Target, FT-interacting protein 7 from Pentapetalae (possibly a single domain of it): MNSTRSKVYFSPTLHYLRVHVIAAQDLVPSDKSRPPDPIVRVELGNQGRTTRPSSMKTINPEWNEELMYVAWEPFNENIVVSVEDKDEVIGRVLIPLRNVKRRVENAKLPDAQWFGLQKPSLVKDEGGRRKINSLVEFIFDLP

Starting binder, a nanobody of 112 residues: EVQLVESGGGLVQAGGSLRLSCVASGIDIEFYTMAWYRQPPGNERDWVATIILTKTSYADSVKGRFTVSRDNAKNTLYLQMNSLEPEDTATYYCWDNENDIWGQGTLVTVSS

Computed backbone of the complex, before any changes:
């Protein structure tokens, strides 16, 4: 037997995901007696980051913040977005990383998109409707 | 179970129009983030348009030419495509973000 075993370790290709957290609309406050003080938590695997609170306490906040993450091929993970009001999650959405278009070098930033938030527990109403009408706007940039 | 079925594709000459439909079952699309993507021959799938509640978003390449809409009573998503160009030739898919479910696609061919 003349097999020589060469150990070649292939590292996953490394990418940097930028998540531009732009705005939200029609948030439902955790406490109806006060304006919400919302932040956005964005998680990719073990990487979690948050925005600062918006400058105005409103159900229609703007953050305009960029959060940075390390991503590897294959892109099997979901981007987990949670909108929090005083440490309570008031809406969540999952965006599959595999559905984020790769940006080629020197291309312009991808267009912003609005996403519907779901209740933190995925309890659906009659006929499959969610009761929450809150929206969040992102740009997902994966060069 | 959630199912999305696209239709309305076909052969059209440049400058023409088509309307694509995506009939959904198992969800109420009014409250779901729904999108159109397209896959040109030999290329990766590209985002085209997204609709959620009253908000719509479009890729720059289709702004002003394509309009996404829905009919909640028919639980159907539409893509109105005007001023079609040969570069719009692709298989068009609808997508349900919440369930990560795709339709089977409908082919649009734009001839010069």
């Amino acid at each position: 037997m003349n097999s020589t075993r060469s150990k070649v370790y292939f590292s996953p290709t490394l990418h940097y995901l930028r998540v531009h957290v732009i705005a939200a609309q029609d948030l439902v406050p955790s406490d109806k007696s006060r304006p919400p003080d919302p932040i956005v938590r964005v998680e990719l695997g073990n990487q979690g980051r948050t925005t600062r609170p918006s400058s105005m306490k409103t159900i229609n906040p703007e953050w305009n913040e960029e959060l940075m993450y390390v991503a590897w091929e294959p892109f099997n993970e979901n981007i987990v977005v949670s909108v929090e009001d005083k440490d309570e999650v008031i809406g969540r959405v999952l965006i599959p990383l595999r559905n984020v278009k790769r940006r080629v070098e020197n291309a312009k930033l991808p267009d912003a998109q609005w996403f519907g938030l779901q209740k933190p527990s995925l309890v659906k109403d009659e006929g499959g409707r969610r009761k929450i009408n809150s929206l969040v706007e992102f740009i997902f940039d994966l060069p | 179970e959630v199912q999305l079925v696209e239709s309305g594709g076909g052969l059209v000459q440049a400058g023409g129009s088509l309307r694509l439909s995506c009939v959904a079952s198992g969800i109420d699309i009014e409250f779901y983030t729904m999108a159109w993507y397209r896959q040109p021959p030999g290329n990766e799938r590209d985002w085209v348009a997204t609709i959620i509640l009253t908000k719509t978003s479009y890729a720059d390449s289709v702004k002003g030419r394509f309009t996404v809409s829905r009919d909640n009573a028919k639980n159907t998503l539409y893509l109105q495509m005007n001023s079609l160009e040969p570069e719009d030739t692709a298989t068009y898919y609808c997508w349900d973000n919440e369930n990560d479910i795709w339709g089977q696609g409908t082919l649009v061919t734009v001839s010069s």

The site on the target spans strands carrying Leu94, Pro96, Gln113, Trp114, Phe115, Gly116 and Leu135, a helical stretch at Arg98 and Asn99, and loops rich in charge, including Lys101, Lys108, Asp111 and Arg129. The nanobody meets it with all three CDR loops and part of its framework. Numbering runs sequentially along each chain and follows no antibody scheme. All structures and binding outcomes here are computed, and none has been measured.

## Variant 1: Ile52→Phe/Glu98→Ser

Q: What happens with an aromatic ring in CDR2 and a shorter side chain in CDR3?

A: Ile52→Phe/Glu98→Ser is predicted to be harmful. The binder's Ile52 nestles against the target's Trp114, Phe115, Gly116 and Leu135, while Glu98 rests on the target's Gln118. The variant has no reliable placement on the target. Phenylalanine may crowd that patch, or serine may fall short of Gln118.

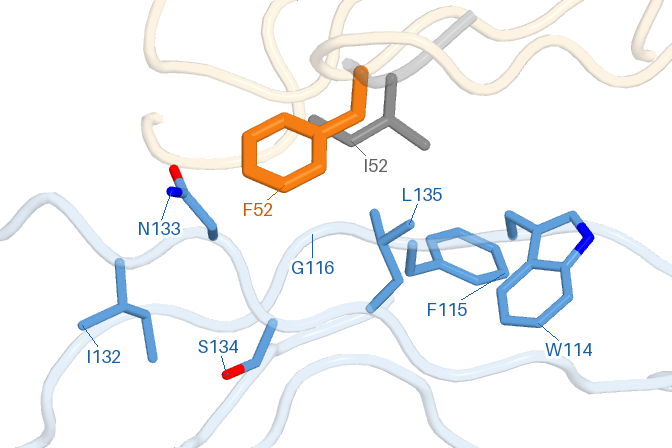
Ile52→Phe beside the target's Trp114, Phe115 and Leu135, with the old side chain gray, the new one orange and target residues blue. In every panel, a dashed line is a polar contact in that particular model; a bond that most other predictions lack is treated as absent in the text.

## Variant 2: Ile52→Glu/Asn99→Leu

Q: How does an acid at 52 fare alongside a leucine at 99?

A: Ile52→Glu/Asn99→Leu scores below the best design so far, and its binding geometry is uncertain. The binder's Asn99 had no lasting contact to lose, so suspicion falls on Glu52: burying a charge against hydrophobic side chains is usually costly.

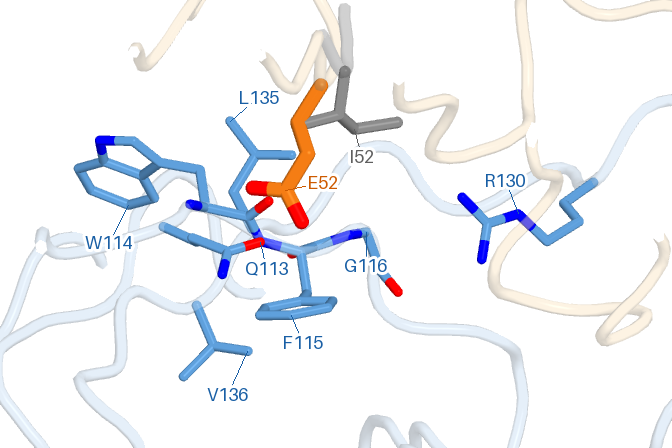
Ile52→Glu, overlaid on the earlier design's pose, near the target's Trp114, Phe115 and Leu135.

## Variant 3: Asp28→Trp

Q: Can tryptophan stand in for an aspartate in CDR1?

A: Asp28→Trp is predicted to be harmful. The binder's Asp28 lies against the target's Arg129 and forms a salt bridge with it. Tryptophan removes the charge and adds much bulk, either of which might explain why no dependable complex emerges.

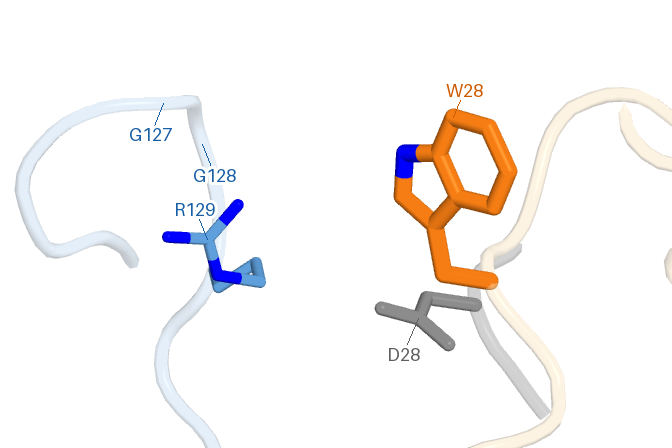
Asp28→Trp near the target's Gly127, Gly128 and Arg129.

## Variant 4: Ile52→Leu/Tyr58→Ile

Q: What comes of two aliphatic replacements in CDR2?

A: Ile52→Leu/Tyr58→Ile scores below the best design so far, with no clear docking arrangement. Leucine is as hydrophobic as isoleucine but branches farther from the backbone, which could alter the fit against the target's Trp114 and Phe115. The binder's Tyr58 only grazes the target's Asp111, though its ring may support the nanobody itself.

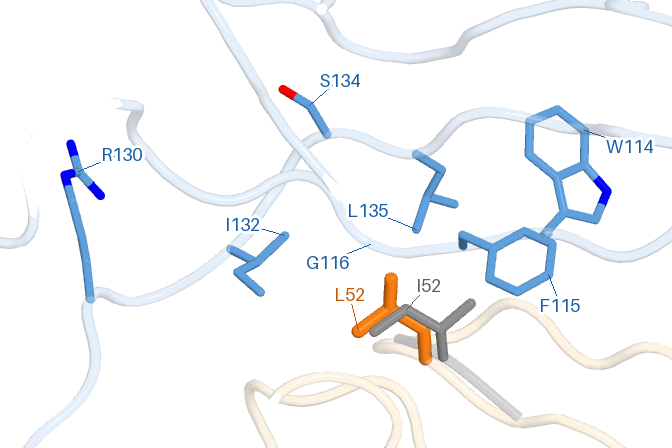
Ile52→Leu with the target's Trp114, Phe115, Gly116 and Leu135.

## Variant 5: Phe31→Asp/Leu53→Phe

Q: What if CDR1 gives up a phenylalanine and CDR2 gains one?

A: The prediction for Phe31→Asp/Leu53→Phe is harmful, and the binder's position becomes unclear. Its Phe31 had no consistent partner, whereas Leu53 sat against the target's Asn133 and Leu135. A rigid ring may fit poorly there, but the new acid could also contribute.

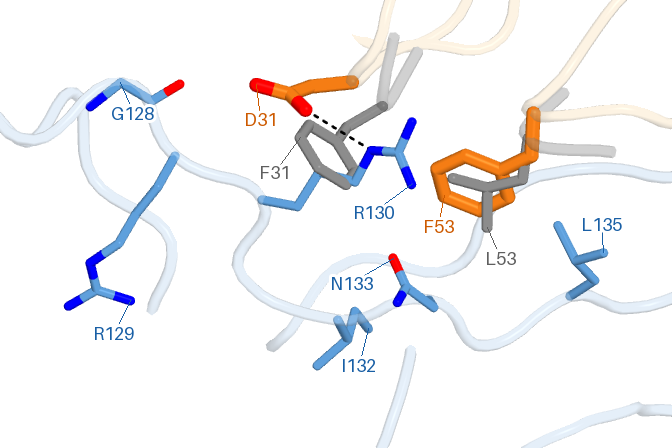
Leu53→Phe and Phe31→Asp near the target's Arg129, Asn133 and Leu135.

## Variant 6: Asn97→Asp

Q: Does it matter whether position 97 carries an amide or an acid?

A: Asn97→Asp is predicted to be harmful. The binder's Asn97 hydrogen-bonds to the backbone of the target's Leu94 and touches Phe115; the variant finds no convincing position. Aspartate has nearly the same shape but is charged and lacks the amide's hydrogen-bond donor, so chemistry seems to matter more than size here.

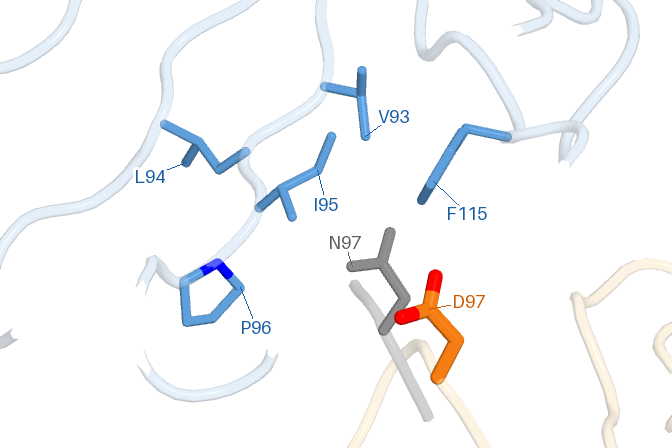
Asn97→Asp beside the target's Leu94, Pro96 and Phe115.

## Variant 7: Asp28→Asn/Phe31→Tyr

Q: What follows when CDR1 loses a charge and gains a hydroxyl?

A: Asp28→Asn/Phe31→Tyr is predicted to be harmless, scoring about level, and is not kept. Asn28 loses the salt bridge and only brushes the target's Arg129, while Tyr31 hydrogen-bonds to that arginine and lies against it and Lys131. Elsewhere, the binder's Asp60 gains contact with the target's Asp111, and Asn97 loses its contact with Phe115. Gains and losses may cancel.

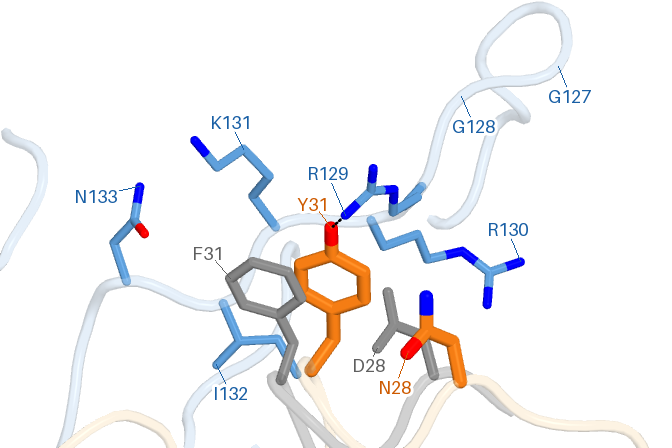
Phe31→Tyr and Asp28→Asn near the target's Arg129 and Lys131.

## Variant 8: Glu30→Met/Tyr32→Leu

Q: How does a more hydrophobic CDR1 perform?

A: Glu30→Met/Tyr32→Leu scores below the best design so far and cannot be placed with confidence. The binder's Tyr32 hydrogen-bonded to the backbone of the target's Gly128, which a leucine side chain cannot do. Glu30 had no regular contact. Two greasy residues may be a poor match for this charged target loop.

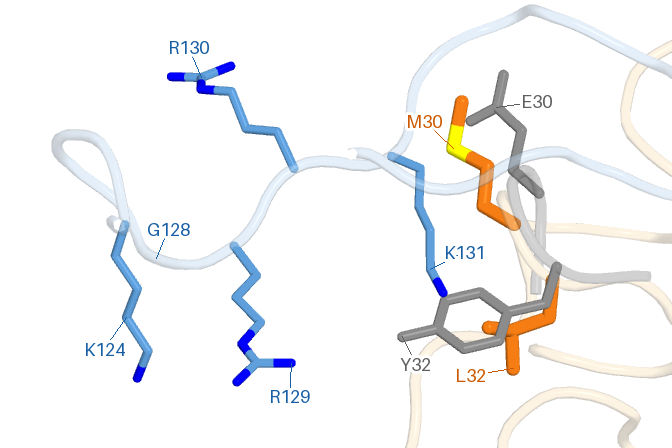
Tyr32→Leu and Glu30→Met near the target's Gly128, Arg129 and Arg130.

## Variant 9: Ile52→Glu/Tyr58→His

Q: What does glutamate at 52 do when paired with histidine at 58?

A: Ile52→Glu/Tyr58→His is predicted to be harmful, again without a trustworthy pose. The binder's Tyr58 made only a glancing contact. Glu52 has now scored poorly with two different companions, which suggests, without isolating it, that the target's Trp114 and Phe115 patch disfavors an acid.

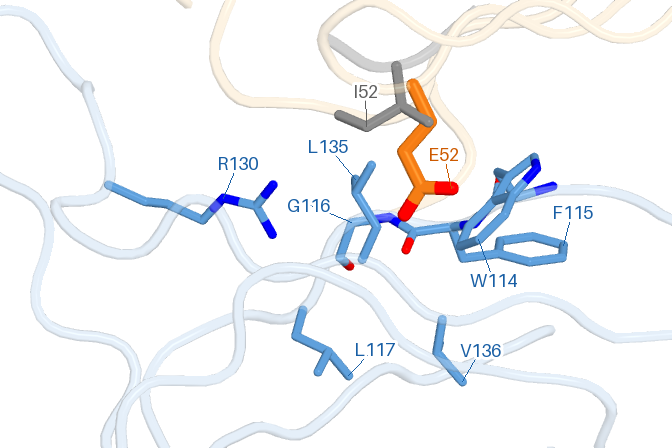
Ile52→Glu, superimposed on the earlier design's pose, with the target's Trp114, Phe115 and Leu135.

## Variant 10: Ile52→Val/Leu53→Ile

Q: What about valine and isoleucine side by side in CDR2?

A: Ile52→Val/Leu53→Ile is predicted to be helpful and becomes the best design so far. Val52 still meets the target's Trp114, Phe115 and Leu135, though no longer Gly116, and Ile53 keeps leucine's contacts with Asn133 and Leu135. No new contact explains the gain. Both side chains branch next to the backbone, which might steady this stretch.

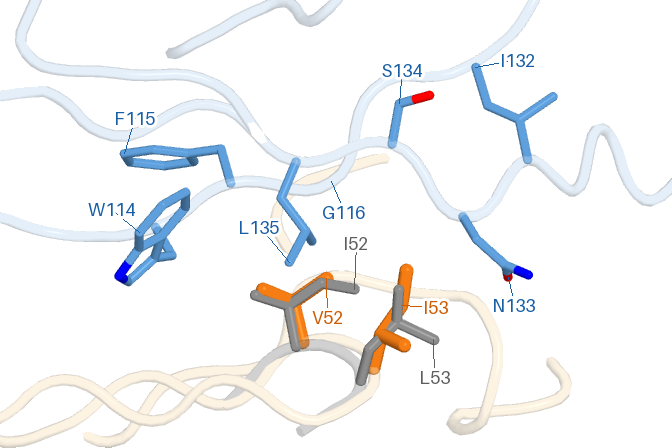
Ile52→Val and Leu53→Ile against the target's Trp114, Phe115, Asn133 and Leu135.

## Variant 11: Tyr32→Trp/Lys55→Gly

Q: What is the effect of enlarging residue 32 and removing the side chain at 55?

A: Tyr32→Trp/Lys55→Gly scores far below the best design so far, with no settled binding mode. The binder's Tyr32 has no stable contact by now, but Lys55 hydrogen-bonds to the target's Gln25 and lays its chain across Trp114 and Leu135. Glycine can do neither, making it the likelier cause.

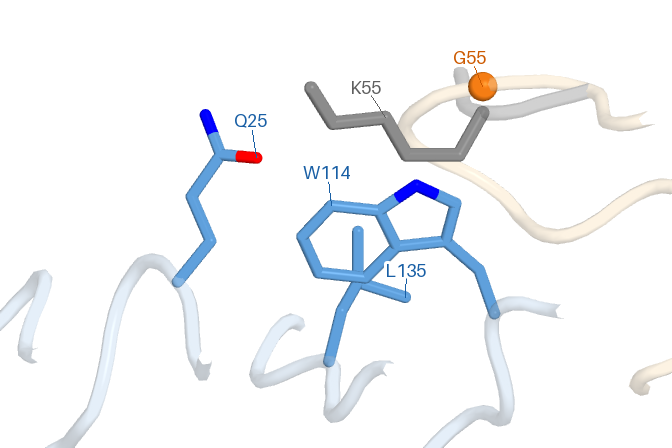
Lys55→Gly, set onto the earlier design's pose, with the target's Gln25, Trp114 and Leu135.

## Variant 12: Asp28→Ser/Asn97→Gly

Q: How do smaller residues fare at 28 and 97?

A: Asp28→Ser/Asn97→Gly is predicted to be very harmful, leaving the complex poorly defined. The binder gives up the side chains behind its salt bridge to the target's Arg129 and its hydrogen bond to the Leu94 backbone. Since variant 7 tolerated losing that bridge, albeit with Tyr31 present, Gly97 is the stronger suspect.

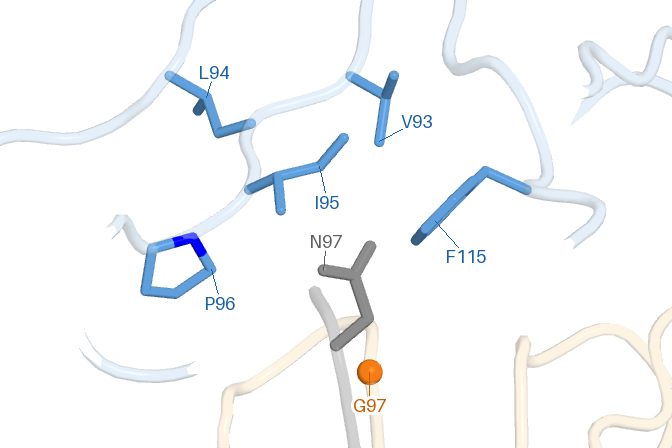
Asn97→Gly near the target's Leu94, Pro96 and Phe115.

## Variant 13: Thr33→Tyr/Lys55→Met

Q: What happens with tyrosine at 33 and an uncharged chain at 55?

A: Thr33→Tyr/Lys55→Met scores far below the best design so far and yields no credible pose. The binder's Thr33 sits on the target's Phe115 and hydrogen-bonds to the Gly116 backbone, a close approach that may leave no room for tyrosine. Methionine might keep lysine's hydrophobic contacts but lacks its amine for Gln25. Either could be responsible.

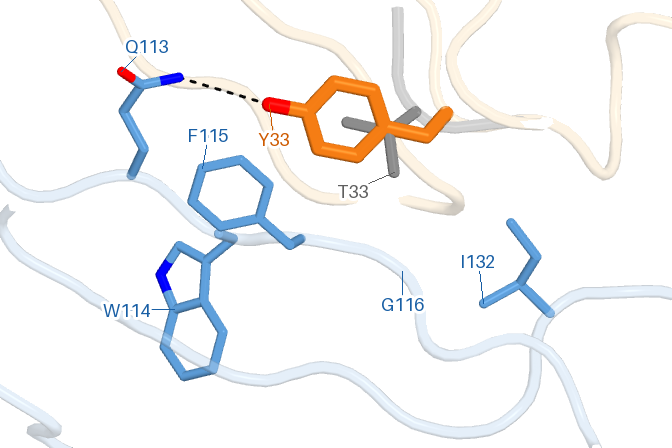
Thr33→Tyr beside the target's Trp114, Phe115 and Gly116.

## Variant 14: Tyr32→Arg

Q: What does a positive charge do at position 32?

A: Tyr32→Arg is predicted to be helpful, and it joins Val52 and Ile53 in the best design so far. Neither the old tyrosine nor the new arginine holds a persistent contact with the target, so the contacts leave this gain unexplained. An indirect effect on the shape of CDR1 is possible.

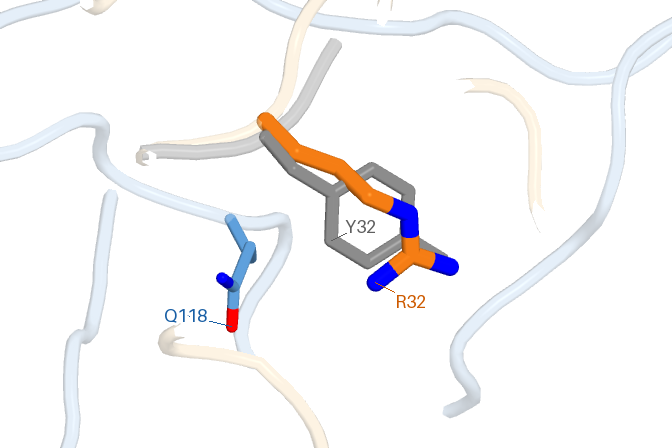
Tyr32→Arg, shown with the target's Gln118.

## Variant 15: Phe31→Lys

Q: And a positive charge one position earlier?

A: Phe31→Lys scores below the best design so far. The binder's Phe31 now leans on the target's Lys131; lysine keeps that contact and adds a hydrogen bond to Asn133. The extra bond may not repay losing the ring and bringing two positive side chains together.

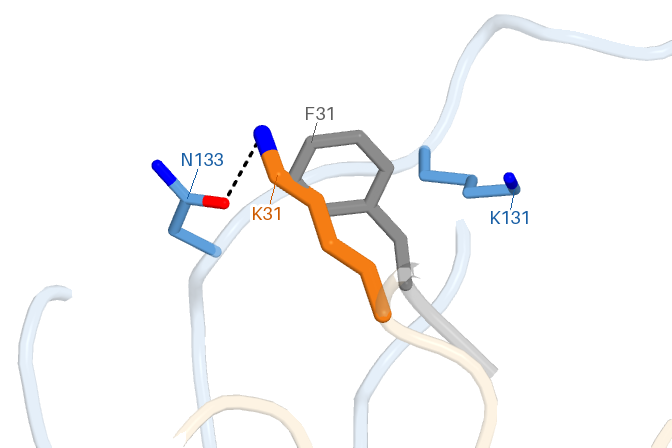
Phe31→Lys with the target's Lys131 and Asn133.

## Variant 16: Asp28→Trp

Q: How does tryptophan at 28 behave in the updated binder?

A: Asp28→Trp is again predicted to be harmful. Here the binder's Asp28 only skims the target's Lys131, and Trp28 only skims Arg129. With no salt bridge at stake, these contacts explain little, though both results fit a bulky hydrophobic ring being unsuited to this polar edge.

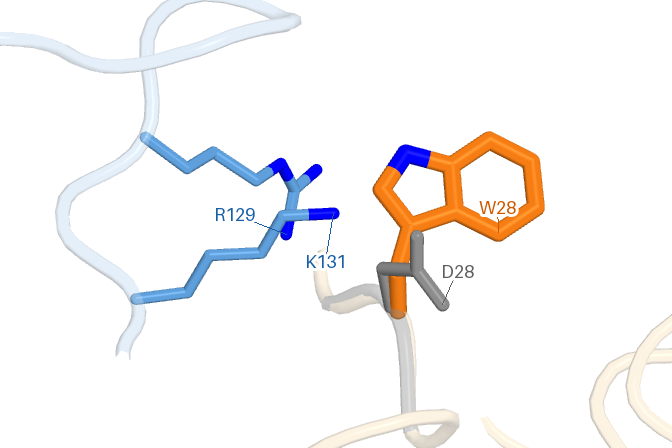
Asp28→Trp near the target's Arg129 and Lys131.

## Variant 17: Asp100→Thr

Q: Can threonine take over from aspartate in CDR3?

A: Asp100→Thr is predicted to be strongly harmful. The binder's Asp100 touches the target's Pro96 and now forms a salt bridge with Arg98. Threonine keeps only the proline contact, and the binder's Arg32 ends up near the like-charged target Arg130. The lost bridge is the most direct explanation, perhaps compounded by that repulsion.

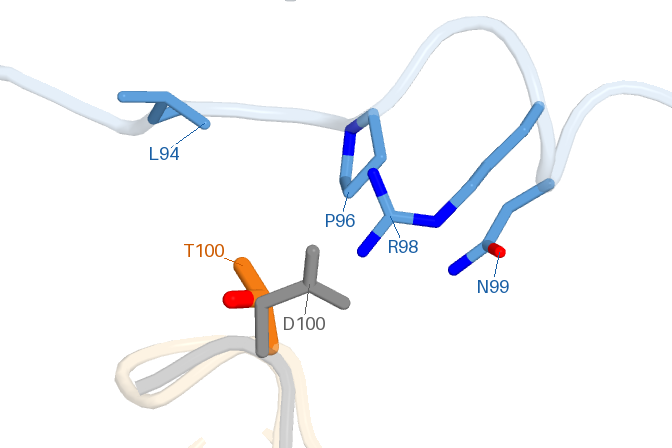
Asp100→Thr beside the target's Pro96, Arg98 and Asn99.

## Variant 18: Met34→Ile/Val52→Ile

Q: What results from isoleucine at both 34 and 52?

A: Met34→Ile/Val52→Ile scores above the best design so far, and both replacements are kept. Ile52 regains the target's Gly116, while residue 34 has no steady interface role before or after. In the framework, Tyr37 gains a hydrogen bond to the target's Gln113, and Glu44 meets Lys101 and hydrogen-bonds to the Arg102 backbone. Meanwhile the binder's Thr50 loses its bond to Gln113, Ile53 leaves Leu135, and Lys63 loses a salt bridge to Asp111. The binder seems to resettle, and neither replacement can take sole credit.

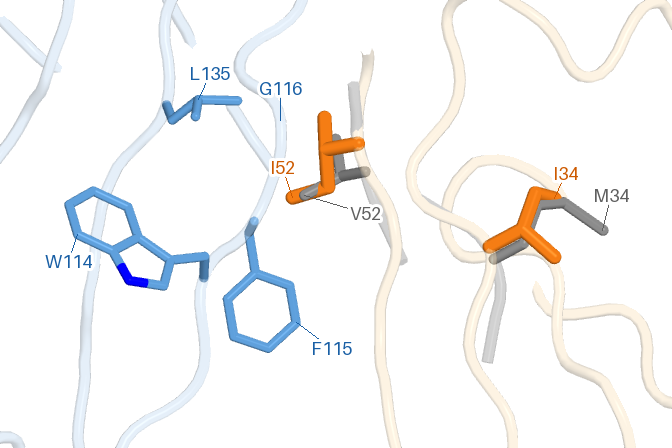
Val52→Ile and Met34→Ile with the target's Trp114, Phe115, Gly116 and Leu135.

## The final design

The overall best is variant 18: EVQLVESGGGLVQAGGSLRLSCVASGIDIEFRTIAWYRQPPGNERDWVATIIITKTSYADSVKGRFTVSRDNAKNTLYLQMNSLEPEDTATYYCWDNENDIWGQGTLVTVSS

It differs from the start by Tyr32→Arg/Met34→Ile/Leu53→Ile, with position 52 back at isoleucine. It scores far above the starting design, and its predicted interface is confident. None of the three changed residues holds a steady target contact in this model, so their benefit may be indirect.

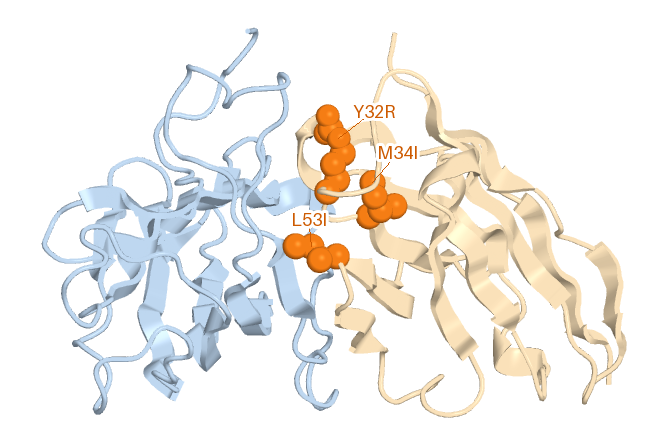
The final complex, with the target pale blue, the binder pale orange and side chains that differ from the start as orange spheres.

## What this target wants

The predictions favor a compact hydrophobic residue, isoleucine or valine, at binder position 52, against the target's Trp114, Phe115 and Leu135. Beside it they favor a small hydrogen-bonding Thr33 and a long Lys55, although these positions were only changed in pairs. In CDR3, single replacements support an amide at 97 for the target's Leu94 backbone and an acid at 100 for Arg98.

The modelled interface also uses the binder's Trp47, Trp95 and Trp102 for surface contact, and salt bridges from Asp46 and Asp60 to the target's Lys101 and Lys108; none of these was varied. At the edge, the predictions favor an aromatic residue at 31 and arginine at 32.

They argue against tryptophan at 28, lysine at 31, aspartate at 97 and threonine at 100. More tentatively, they discourage charge or extra bulk at 52, large rings at 33 and 53, and glycine at 55 or 97.